# A nanobody against DNA polymerase III subunit chi

This site on the gammaproteobacterial DNA polymerase III subunit chi poses a problem of mixed chemistry. Its helices and adjoining loop present hydrophobic side chains alongside acidic and basic ones, so a binder has to cover greasy surface without stranding charged groups away from water. The binder here was a 113-residue nanobody (VHH). Every complex described was a computed model, and every binding outcome was a prediction drawn from such models rather than a measurement.

Target sequence: MTRIDFYVLADDTIEQQHIFACRLAQKASKQGHRVYIHTESEQQSKTLDDLLWAFSPTSFVPHTADKNECSSNPVYINHSGDPLNIHEVLINLSQQTPDCFGRFERLAELVNQNNAIKQAGRERFKFYKSRGYPLQTHKL

Starting nanobody: DVQLVESGGGLVQPGGSLRLSCAASESISKFSFMAWYRQGPGEQRELVAVIFKTGGTYYADSVKGRFTISRDNAKNMVYLLMSNLRPEDTAVYYCNRRPTNPWGQGTQVTVSS

A model of the two together, with the target as the first chain:
Amino acid sequence: MTRIDFYVLADDTIEQQHIFACRLAQKASKQGHRVYIHTESEQQSKTLDDLLWAFSPTSFVPHTADKNECSSNPVYINHSGDPLNIHEVLINLSQQTPDCFGRFERLAELVNQNNAIKQAGRERFKFYKSRGYPLQTHKL
Amino acid sequence: DVQLVESGGGLVQPGGSLRLSCAASESISKFSFMAWYRQGPGEQRELVAVIFKTGGTYYADSVKGRFTISRDNAKNMVYLLMSNLRPEDTAVYYCNRRPTNPWGQGTQVTVSS
């Protein structure tokens, strides 16, 4: 059953949320896990792709936003909601529950102090709790 | 590819300040972010600070509260204001738009008593 971790960031900026997503993906990849980062849009996917490079310039965090390169990279970034054959780690940067979440061993939910983002995060938390998923909250 | 020229490094005493400059060969206003990196003796290059197109910033924990990244889009310049410098800040400093873009020569910062 998918284990769900909510990460509650201290600020309200999307940039810090993106930074944290990159740090999580880097950690999971170093542990040998494949990661799907679910974004809201193609533009957000491109931003995450670029940022992952900048965040670890000498680190080998191989990643792609191209579904044709997914099998050769431990981190896949896309907005479609199709995780292809990835089933280990899902990082949700969207404000909805990804339909694919139940296929994953772990789901990382990121929320910050923006009121709309917090409220959307509370609704997702209620949804997971009502379905009996294991939940843990991390205040950062 | 964008060409980058770093400058403003030098020898400074602990507690001192420097402002590094990065001149870009083309408009920086179109890039999602610009960043400063550094590489100390025998070390790998590491991220120091990021400035996003939106004006948001990120700092490595080791420099937070001491360094300030900024930009001037009209001059195609990115800056790193370094305050309260420590010997461990000794490194070659580089700017870039992303690590896959060719690196400049960098600018040496040496913090020594």

Residues are numbered sequentially along each chain, not by an antibody numbering scheme. In the starting model, the nanobody's CDR2 faced target Glu15, Gln16, Ile19, Leu51 and Phe55. CDR1 and CDR3 met the helical stretch from target Asp50 to Ala54, while framework residues reached target Ala54, Phe55, Pro57 and Thr58. Each mutant carried one swap in the nanobody and was compared with the current lead, initially the starting design.

## Tyr58Asn

With Tyr58Asn, predicted binding went down. The CDR2 tyrosine had rested against target Ile19 and Phe55, whereas the mutant could not be placed on the target with confidence. Asparagine is short and polar, and probably could not cover those hydrophobic side chains as the ring had.

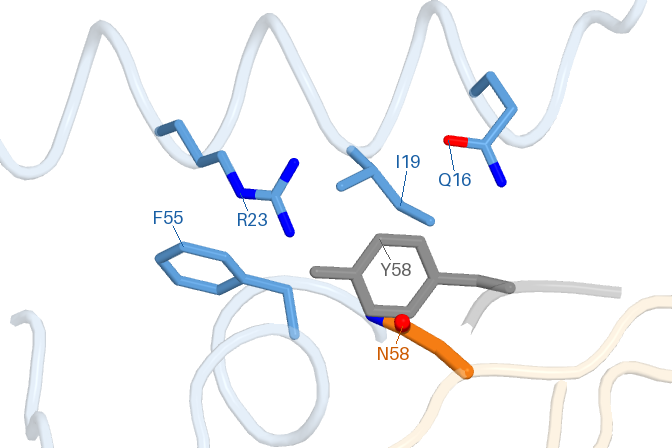
Tyr58Asn beside target Gln16, Ile19, Arg23 and Phe55, with the old side chain in gray, the new one in orange and target residues in blue. Here and below, any dashes link polar atoms that lie close in one sampled model; only those that persist from model to model count as bonds in the text.

## Arg98Lys

Given Arg98Lys, the mutant was expected to roughly equal the current lead in binding. The CDR3 arginine had lain against target Asp50 and formed a salt bridge with it, while lysine only grazed that residue. The positive charge was retained, which may have been enough in this setting. The lead was unchanged.

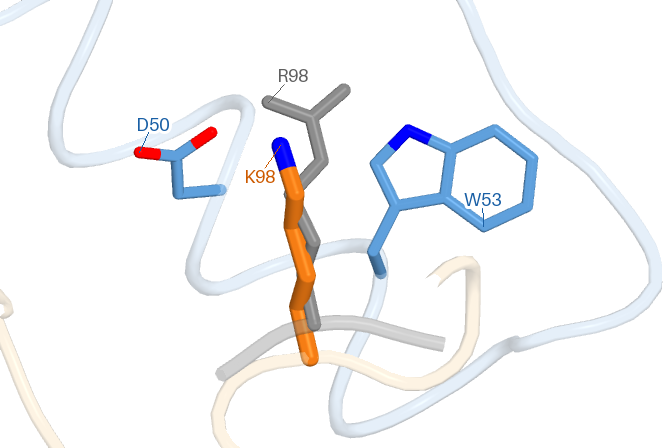
Arg98Lys with target Asp50 and Trp53.

## Thr100Ser

For Thr100Ser, the predicted call was little or no effect on binding. Threonine in CDR3 had touched target Trp53, and serine, a methyl group smaller, kept no consistent contact with the target. That contact apparently contributed little, and threonine stayed.

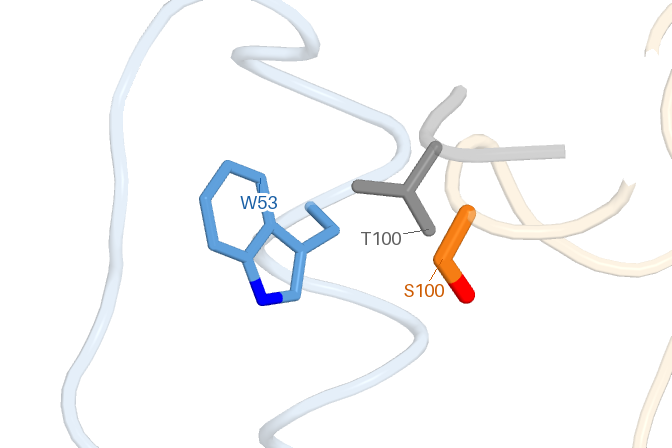
Thr100Ser next to target Trp53.

## Phe52Trp

Relative to the current lead, modelled binding deteriorated with Phe52Trp. The CDR2 phenylalanine had sat against target Glu15, Ile19 and Leu51, and the mutant gave no reliable binding geometry. The larger indole may have been hard to accommodate in this version of the interface, though no new contacts were available to confirm that.

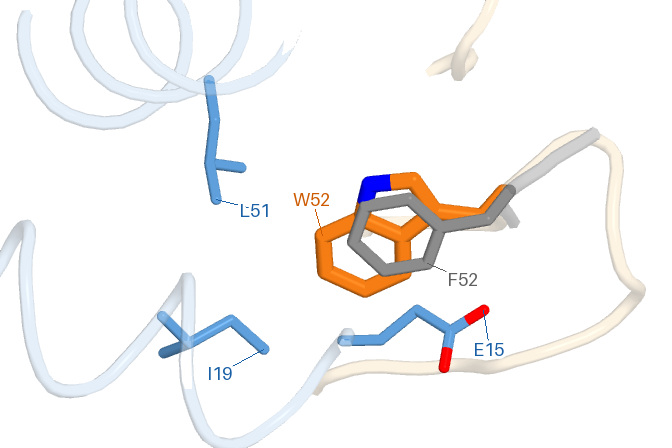
Phe52Trp with target Glu15, Ile19 and Leu51.

## Phe52Leu

Phe52Leu sent predicted binding sharply down. The phenyl ring's contacts with target Glu15, Ile19 and Leu51 gave way to an uncertain placement of the nanobody. Leucine is hydrophobic too, so the result suggested that the reach and flat face of a ring mattered here beyond greasiness alone.

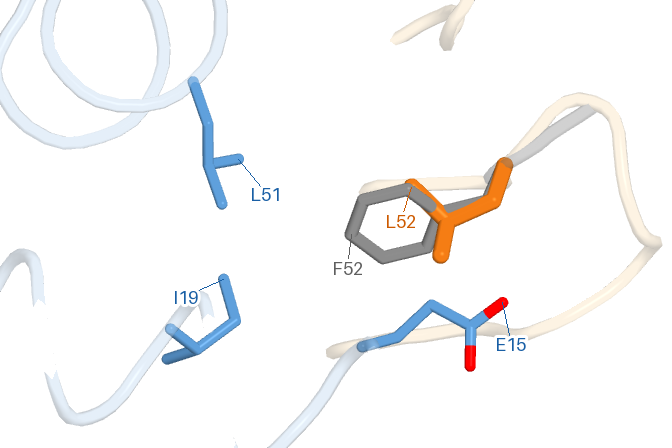
Phe52Leu, with the mutant laid onto the earlier design's pose, beside target Glu15, Ile19 and Leu51.

## Tyr58Leu

The Tyr58Leu mutant was expected to fall short of the current lead in binding. As with asparagine, no dependable complex emerged once the tyrosine spanning target Ile19 and Phe55 was gone. A polar and a nonpolar replacement had now both fared worse, which pointed to the tyrosine's size, ring or hydroxyl as the useful feature.

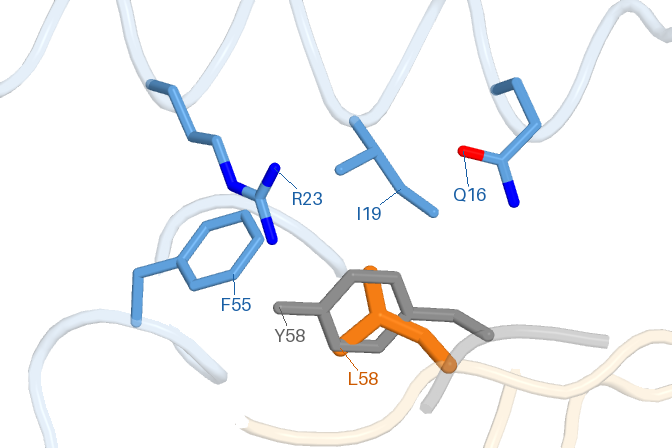
Tyr58Leu with target Gln16, Ile19, Arg23 and Phe55.

## Thr54Asp

The prediction for Thr54Asp was reduced binding. The CDR2 threonine had hydrogen-bonded to target Glu15, and the mutant did not settle into a trustworthy arrangement. Aspartate replaced a hydroxyl donor with a negative charge next to another carboxylate, so both repulsion and the missing bond were plausible causes.

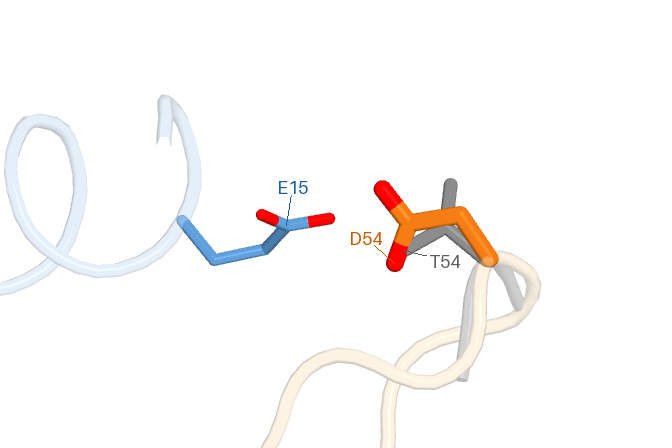
Thr54Asp, with the mutant laid onto the earlier design's pose, near target Glu15.

## Phe33Pro

Against the current lead, computed binding declined with Phe33Pro. This phenylalanine in CDR1 had leaned on target Asp50, Leu51 and Ala54, and the proline mutant's position on the target was unresolved. Proline restricts the backbone and lacks an amide hydrogen, so it may have distorted the end of the loop.

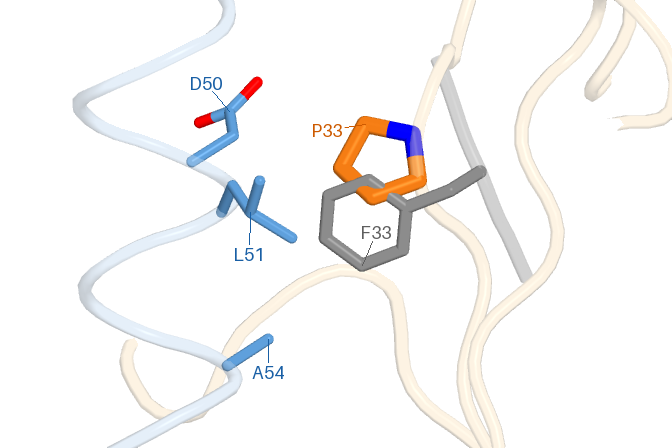
Phe33Pro with target Asp50, Leu51 and Ala54.

## Phe33Val

With Phe33Val, predicted binding went up by a large margin. Where phenylalanine had touched target Asp50, Leu51 and Ala54, valine touched only Asp50, but its neighbors gained ground. Nanobody Ser32 now met target Thr47 and Asp50, and nanobody Phe52 reached Thr47. Meanwhile, the backbone of nanobody Thr57 lost its hydrogen bond to target Gln16, and nanobody Pro99 moved off target Ala54.

One reading is that the bulky ring had held CDR1 away from the helix, and that valine let it settle closer without proline's backbone constraints. This mutant became the current lead, and Val33 was carried forward.

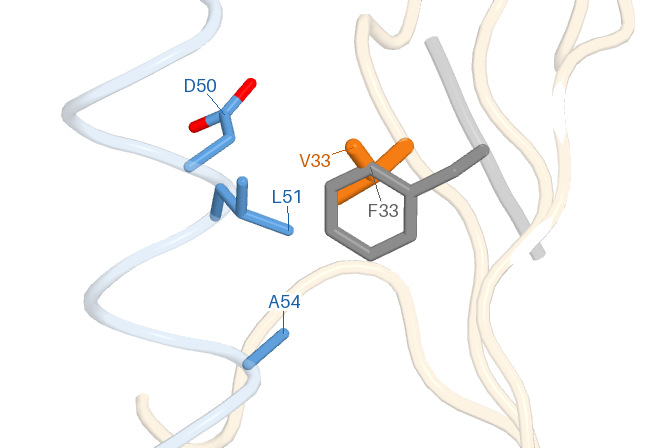
Phe33Val with target Asp50, Leu51 and Ala54.

## Arg98Asp

Given Arg98Asp, the mutant was expected to bind far less well than the current lead. In the Val33 design, the arginine formed salt bridges with target Asp49 and Asp50 and lay against Trp53. Aspartate kept only the tryptophan contact. Reversing the charge removed the bridges and probably added repulsion from the acidic pair.

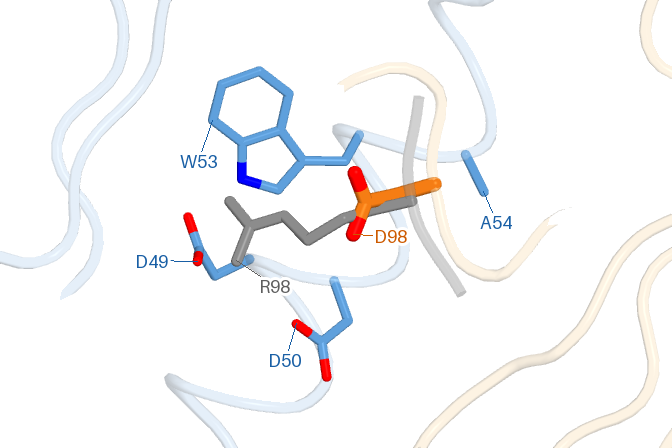
Arg98Asp with target Asp49, Asp50, Trp53 and Ala54.

## Ser32Leu

For Ser32Leu, the predicted call was weaker binding. The CDR1 serine had nestled against target Thr47 and Asp50, with a hydrogen bond to the latter. Leucine lost Asp50 and instead touched target Gln43, Lys46 and Thr47. A larger hydrocarbon side chain, unable to hydrogen-bond, seemed a poor match for these polar surroundings.

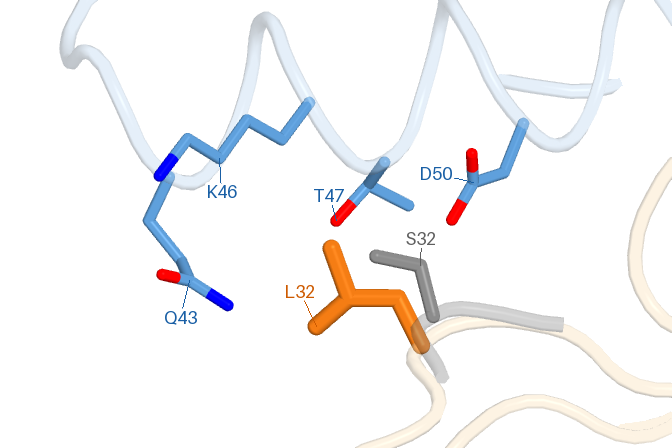
Ser32Leu with target Gln43, Lys46, Thr47 and Asp50.

## Ser32Lys

Relative to the current lead, modelled binding deteriorated greatly with Ser32Lys. Lysine might have seemed a natural partner for target Asp50, but it gave up the serine's contact and hydrogen bond there and lay against target Lys46 and Thr47. Putting a positive charge beside Lys46 may explain why it fared so poorly.

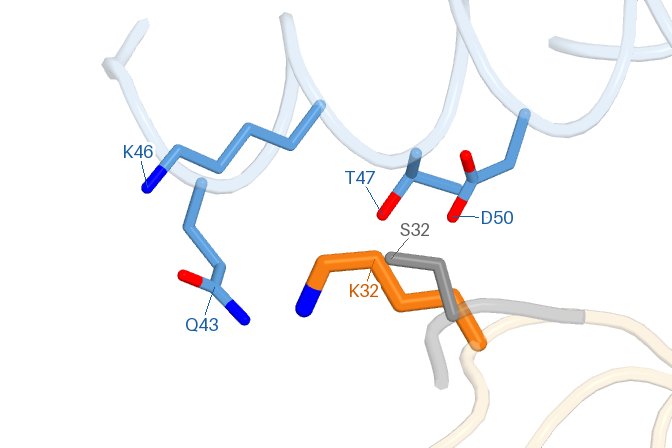
Ser32Lys with target Gln43, Lys46, Thr47 and Asp50.

## Arg98Lys with Val33

On the Val33 lead, Arg98Lys lowered predicted binding. Lysine kept the contact with target Trp53 but made neither of the arginine's salt bridges to Asp49 and Asp50. The same swap had been neutral in the starting design, where arginine bridged only to Asp50. Its broad guanidinium group can engage adjacent carboxylates more readily than lysine's amine, so there was probably more to lose in this geometry.

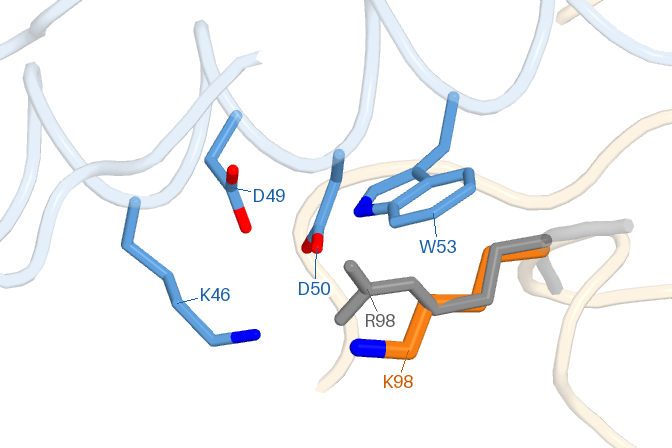
Arg98Lys in the Val33 design, with target Lys46, Asp49, Asp50 and Trp53.

## Val33Ile

The Val33Ile mutant was expected to surpass the current lead in binding. Isoleucine, like valine, touched only target Asp50, and the contact changes lay elsewhere. Nanobody Leu47 and Pro99 both gained contact with target Ala54, and nanobody Val50 met target Leu51. Nanobody Tyr37 lost its hydrogen bond to the backbone of target Ala54.

The extra carbon may have snugged up the surrounding hydrophobic surfaces while keeping valine's branched shape and avoiding phenylalanine's bulk. Ile33 was carried forward in the new current lead.

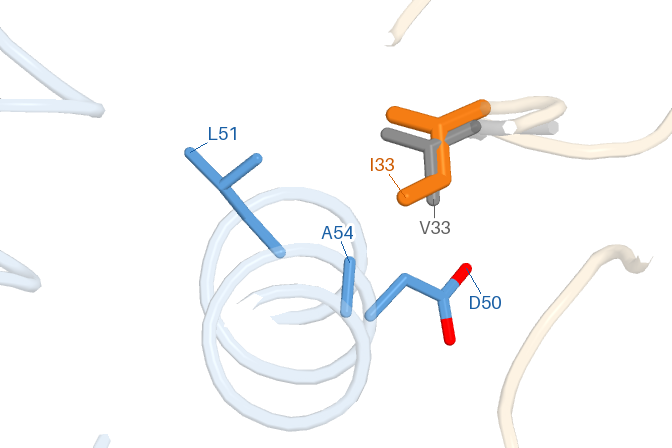
Val33Ile with target Asp50, Leu51 and Ala54.

## Phe52Tyr

The prediction for Phe52Tyr was a drop in binding. Phenylalanine in this lead touched target Glu15, Ile19, Thr47 and Leu51. Tyrosine kept Glu15 and Thr47 and added contact and a hydrogen bond with target His18, but left Ile19 and Leu51. Nearby, nanobody Thr54 lost its bond to Glu15, and nanobody Tyr58 gained target Gln16 while losing Phe55. Satisfying the new hydroxyl seemed to draw CDR2 off its hydrophobic footing.

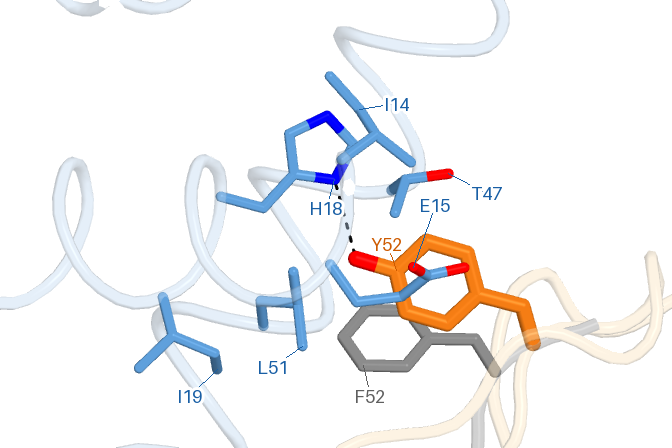
Phe52Tyr with target Ile14, Glu15, His18, Ile19, Thr47 and Leu51.

## Ser32Asn

Against the current lead, computed binding persisted about unchanged with Ser32Asn. In the Ile33 design, serine touched only target Thr47. Asparagine kept that contact and added hydrogen bonds to target Gln43 and Asp50. A compact, neutral, polar residue was evidently tolerated, but the contacts did not explain why the added bonds brought no gain. Serine was retained.

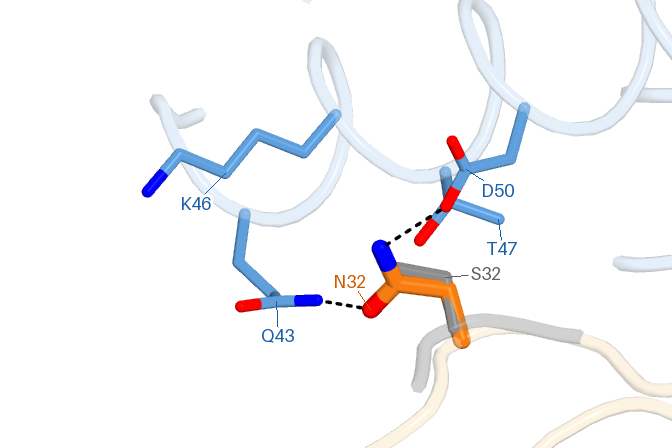
Ser32Asn with target Gln43, Lys46, Thr47 and Asp50.

## Pro99Ser

With Pro99Ser, predicted binding fell. The CDR3 proline had fitted against target Trp53, Ala54 and Pro57, whereas serine touched Ala54 and hydrogen-bonded to the backbone of Pro57. Nanobody Tyr37 regained its bond to the backbone of target Ala54, while nanobody Val50 lost target Leu51. The polar gains apparently did not repay the loss of proline's nonpolar ring, and perhaps of the stiffness it gave the loop.

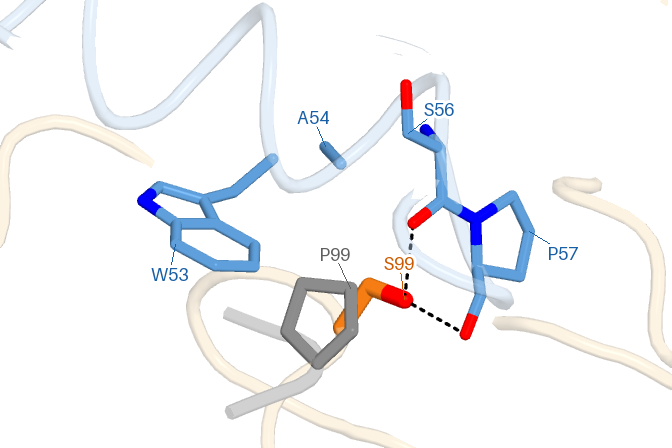
Pro99Ser with target Trp53, Ala54, Ser56 and Pro57.

## Phe52Trp with Ile33

Given Phe52Trp on the Ile33 design, the mutant was expected to bind about as well as the current lead. Tryptophan preserved the phenylalanine's contacts with target Glu15, Ile19 and Leu51, and traded Thr47 for contact and a hydrogen bond with His18. Nanobody Val50 lost its contact with target Leu51.

Unlike tyrosine, the indole reached His18 without leaving the hydrophobic pair, which may be why it broke even. The same swap had lowered predicted binding alongside Phe33, so its tolerance appeared to depend on position 33. Phe52 stayed.

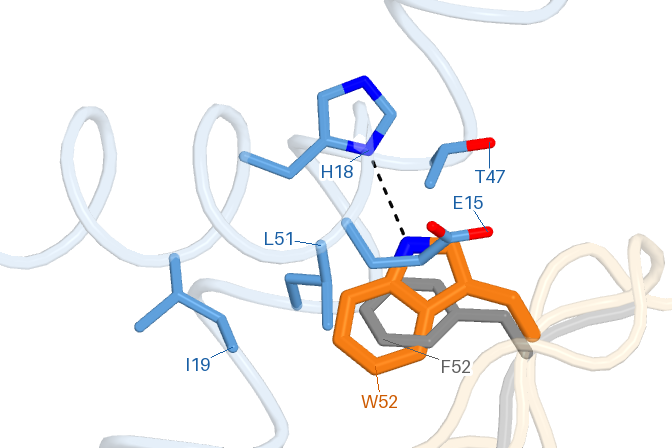
Phe52Trp in the Ile33 design, with target Glu15, His18, Ile19, Thr47 and Leu51.

## The resulting design

The best design overall differed from the start only by Phe33Ile, reached by way of valine. It was predicted to bind far better than the starting nanobody, and its modelled interface was of moderate confidence.

Final nanobody: DVQLVESGGGLVQPGGSLRLSCAASESISKFSIMAWYRQGPGEQRELVAVIFKTGGTYYADSVKGRFTISRDNAKNMVYLLMSNLRPEDTAVYYCNRRPTNPWGQGTQVTVSS

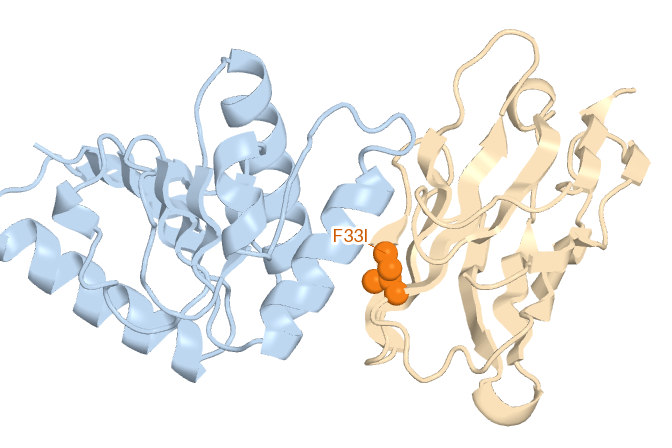
The whole final complex, with the target in pale blue, the nanobody in pale orange and the side chain that differs from the start as orange spheres.

## What this target wants from a binder

The predictions favored a medium-sized, beta-branched hydrophobic residue at nanobody position 33, beside target Asp50, with isoleucine ahead of valine and both ahead of phenylalanine or proline. They favored aromatic cover for the target's hydrophobic surface, with Phe52 on target Ile19 and Leu51 and Tyr58 on Ile19 and Phe55. In the final model, Tyr58 also hydrogen-bonded to target Arg23. Tryptophan was an equal alternative at 52 only in the Ile33 design. Nanobody Pro99 suited the patch formed by target Trp53, Ala54 and Pro57, while Thr100 could become serine at little predicted cost in the starting design.

Among the polar positions, the models preferred arginine at 98 for target Asp49 and Asp50, threonine over aspartate at 54 for target Glu15, and a small neutral polar residue at 32. Nanobody Arg97 also formed a salt bridge with target Asp50, and nanobody Tyr37, Leu47 and Val50 added nonpolar contact, but none of these was varied.

The predictions argued against acidic residues facing the target's carboxylates, against leucine or lysine at 32, and against replacing the rings at 52 and 58 with smaller side chains. They also disfavored gaining a hydrogen bond at the expense of hydrophobic contact, as happened with Phe52Tyr and Pro99Ser.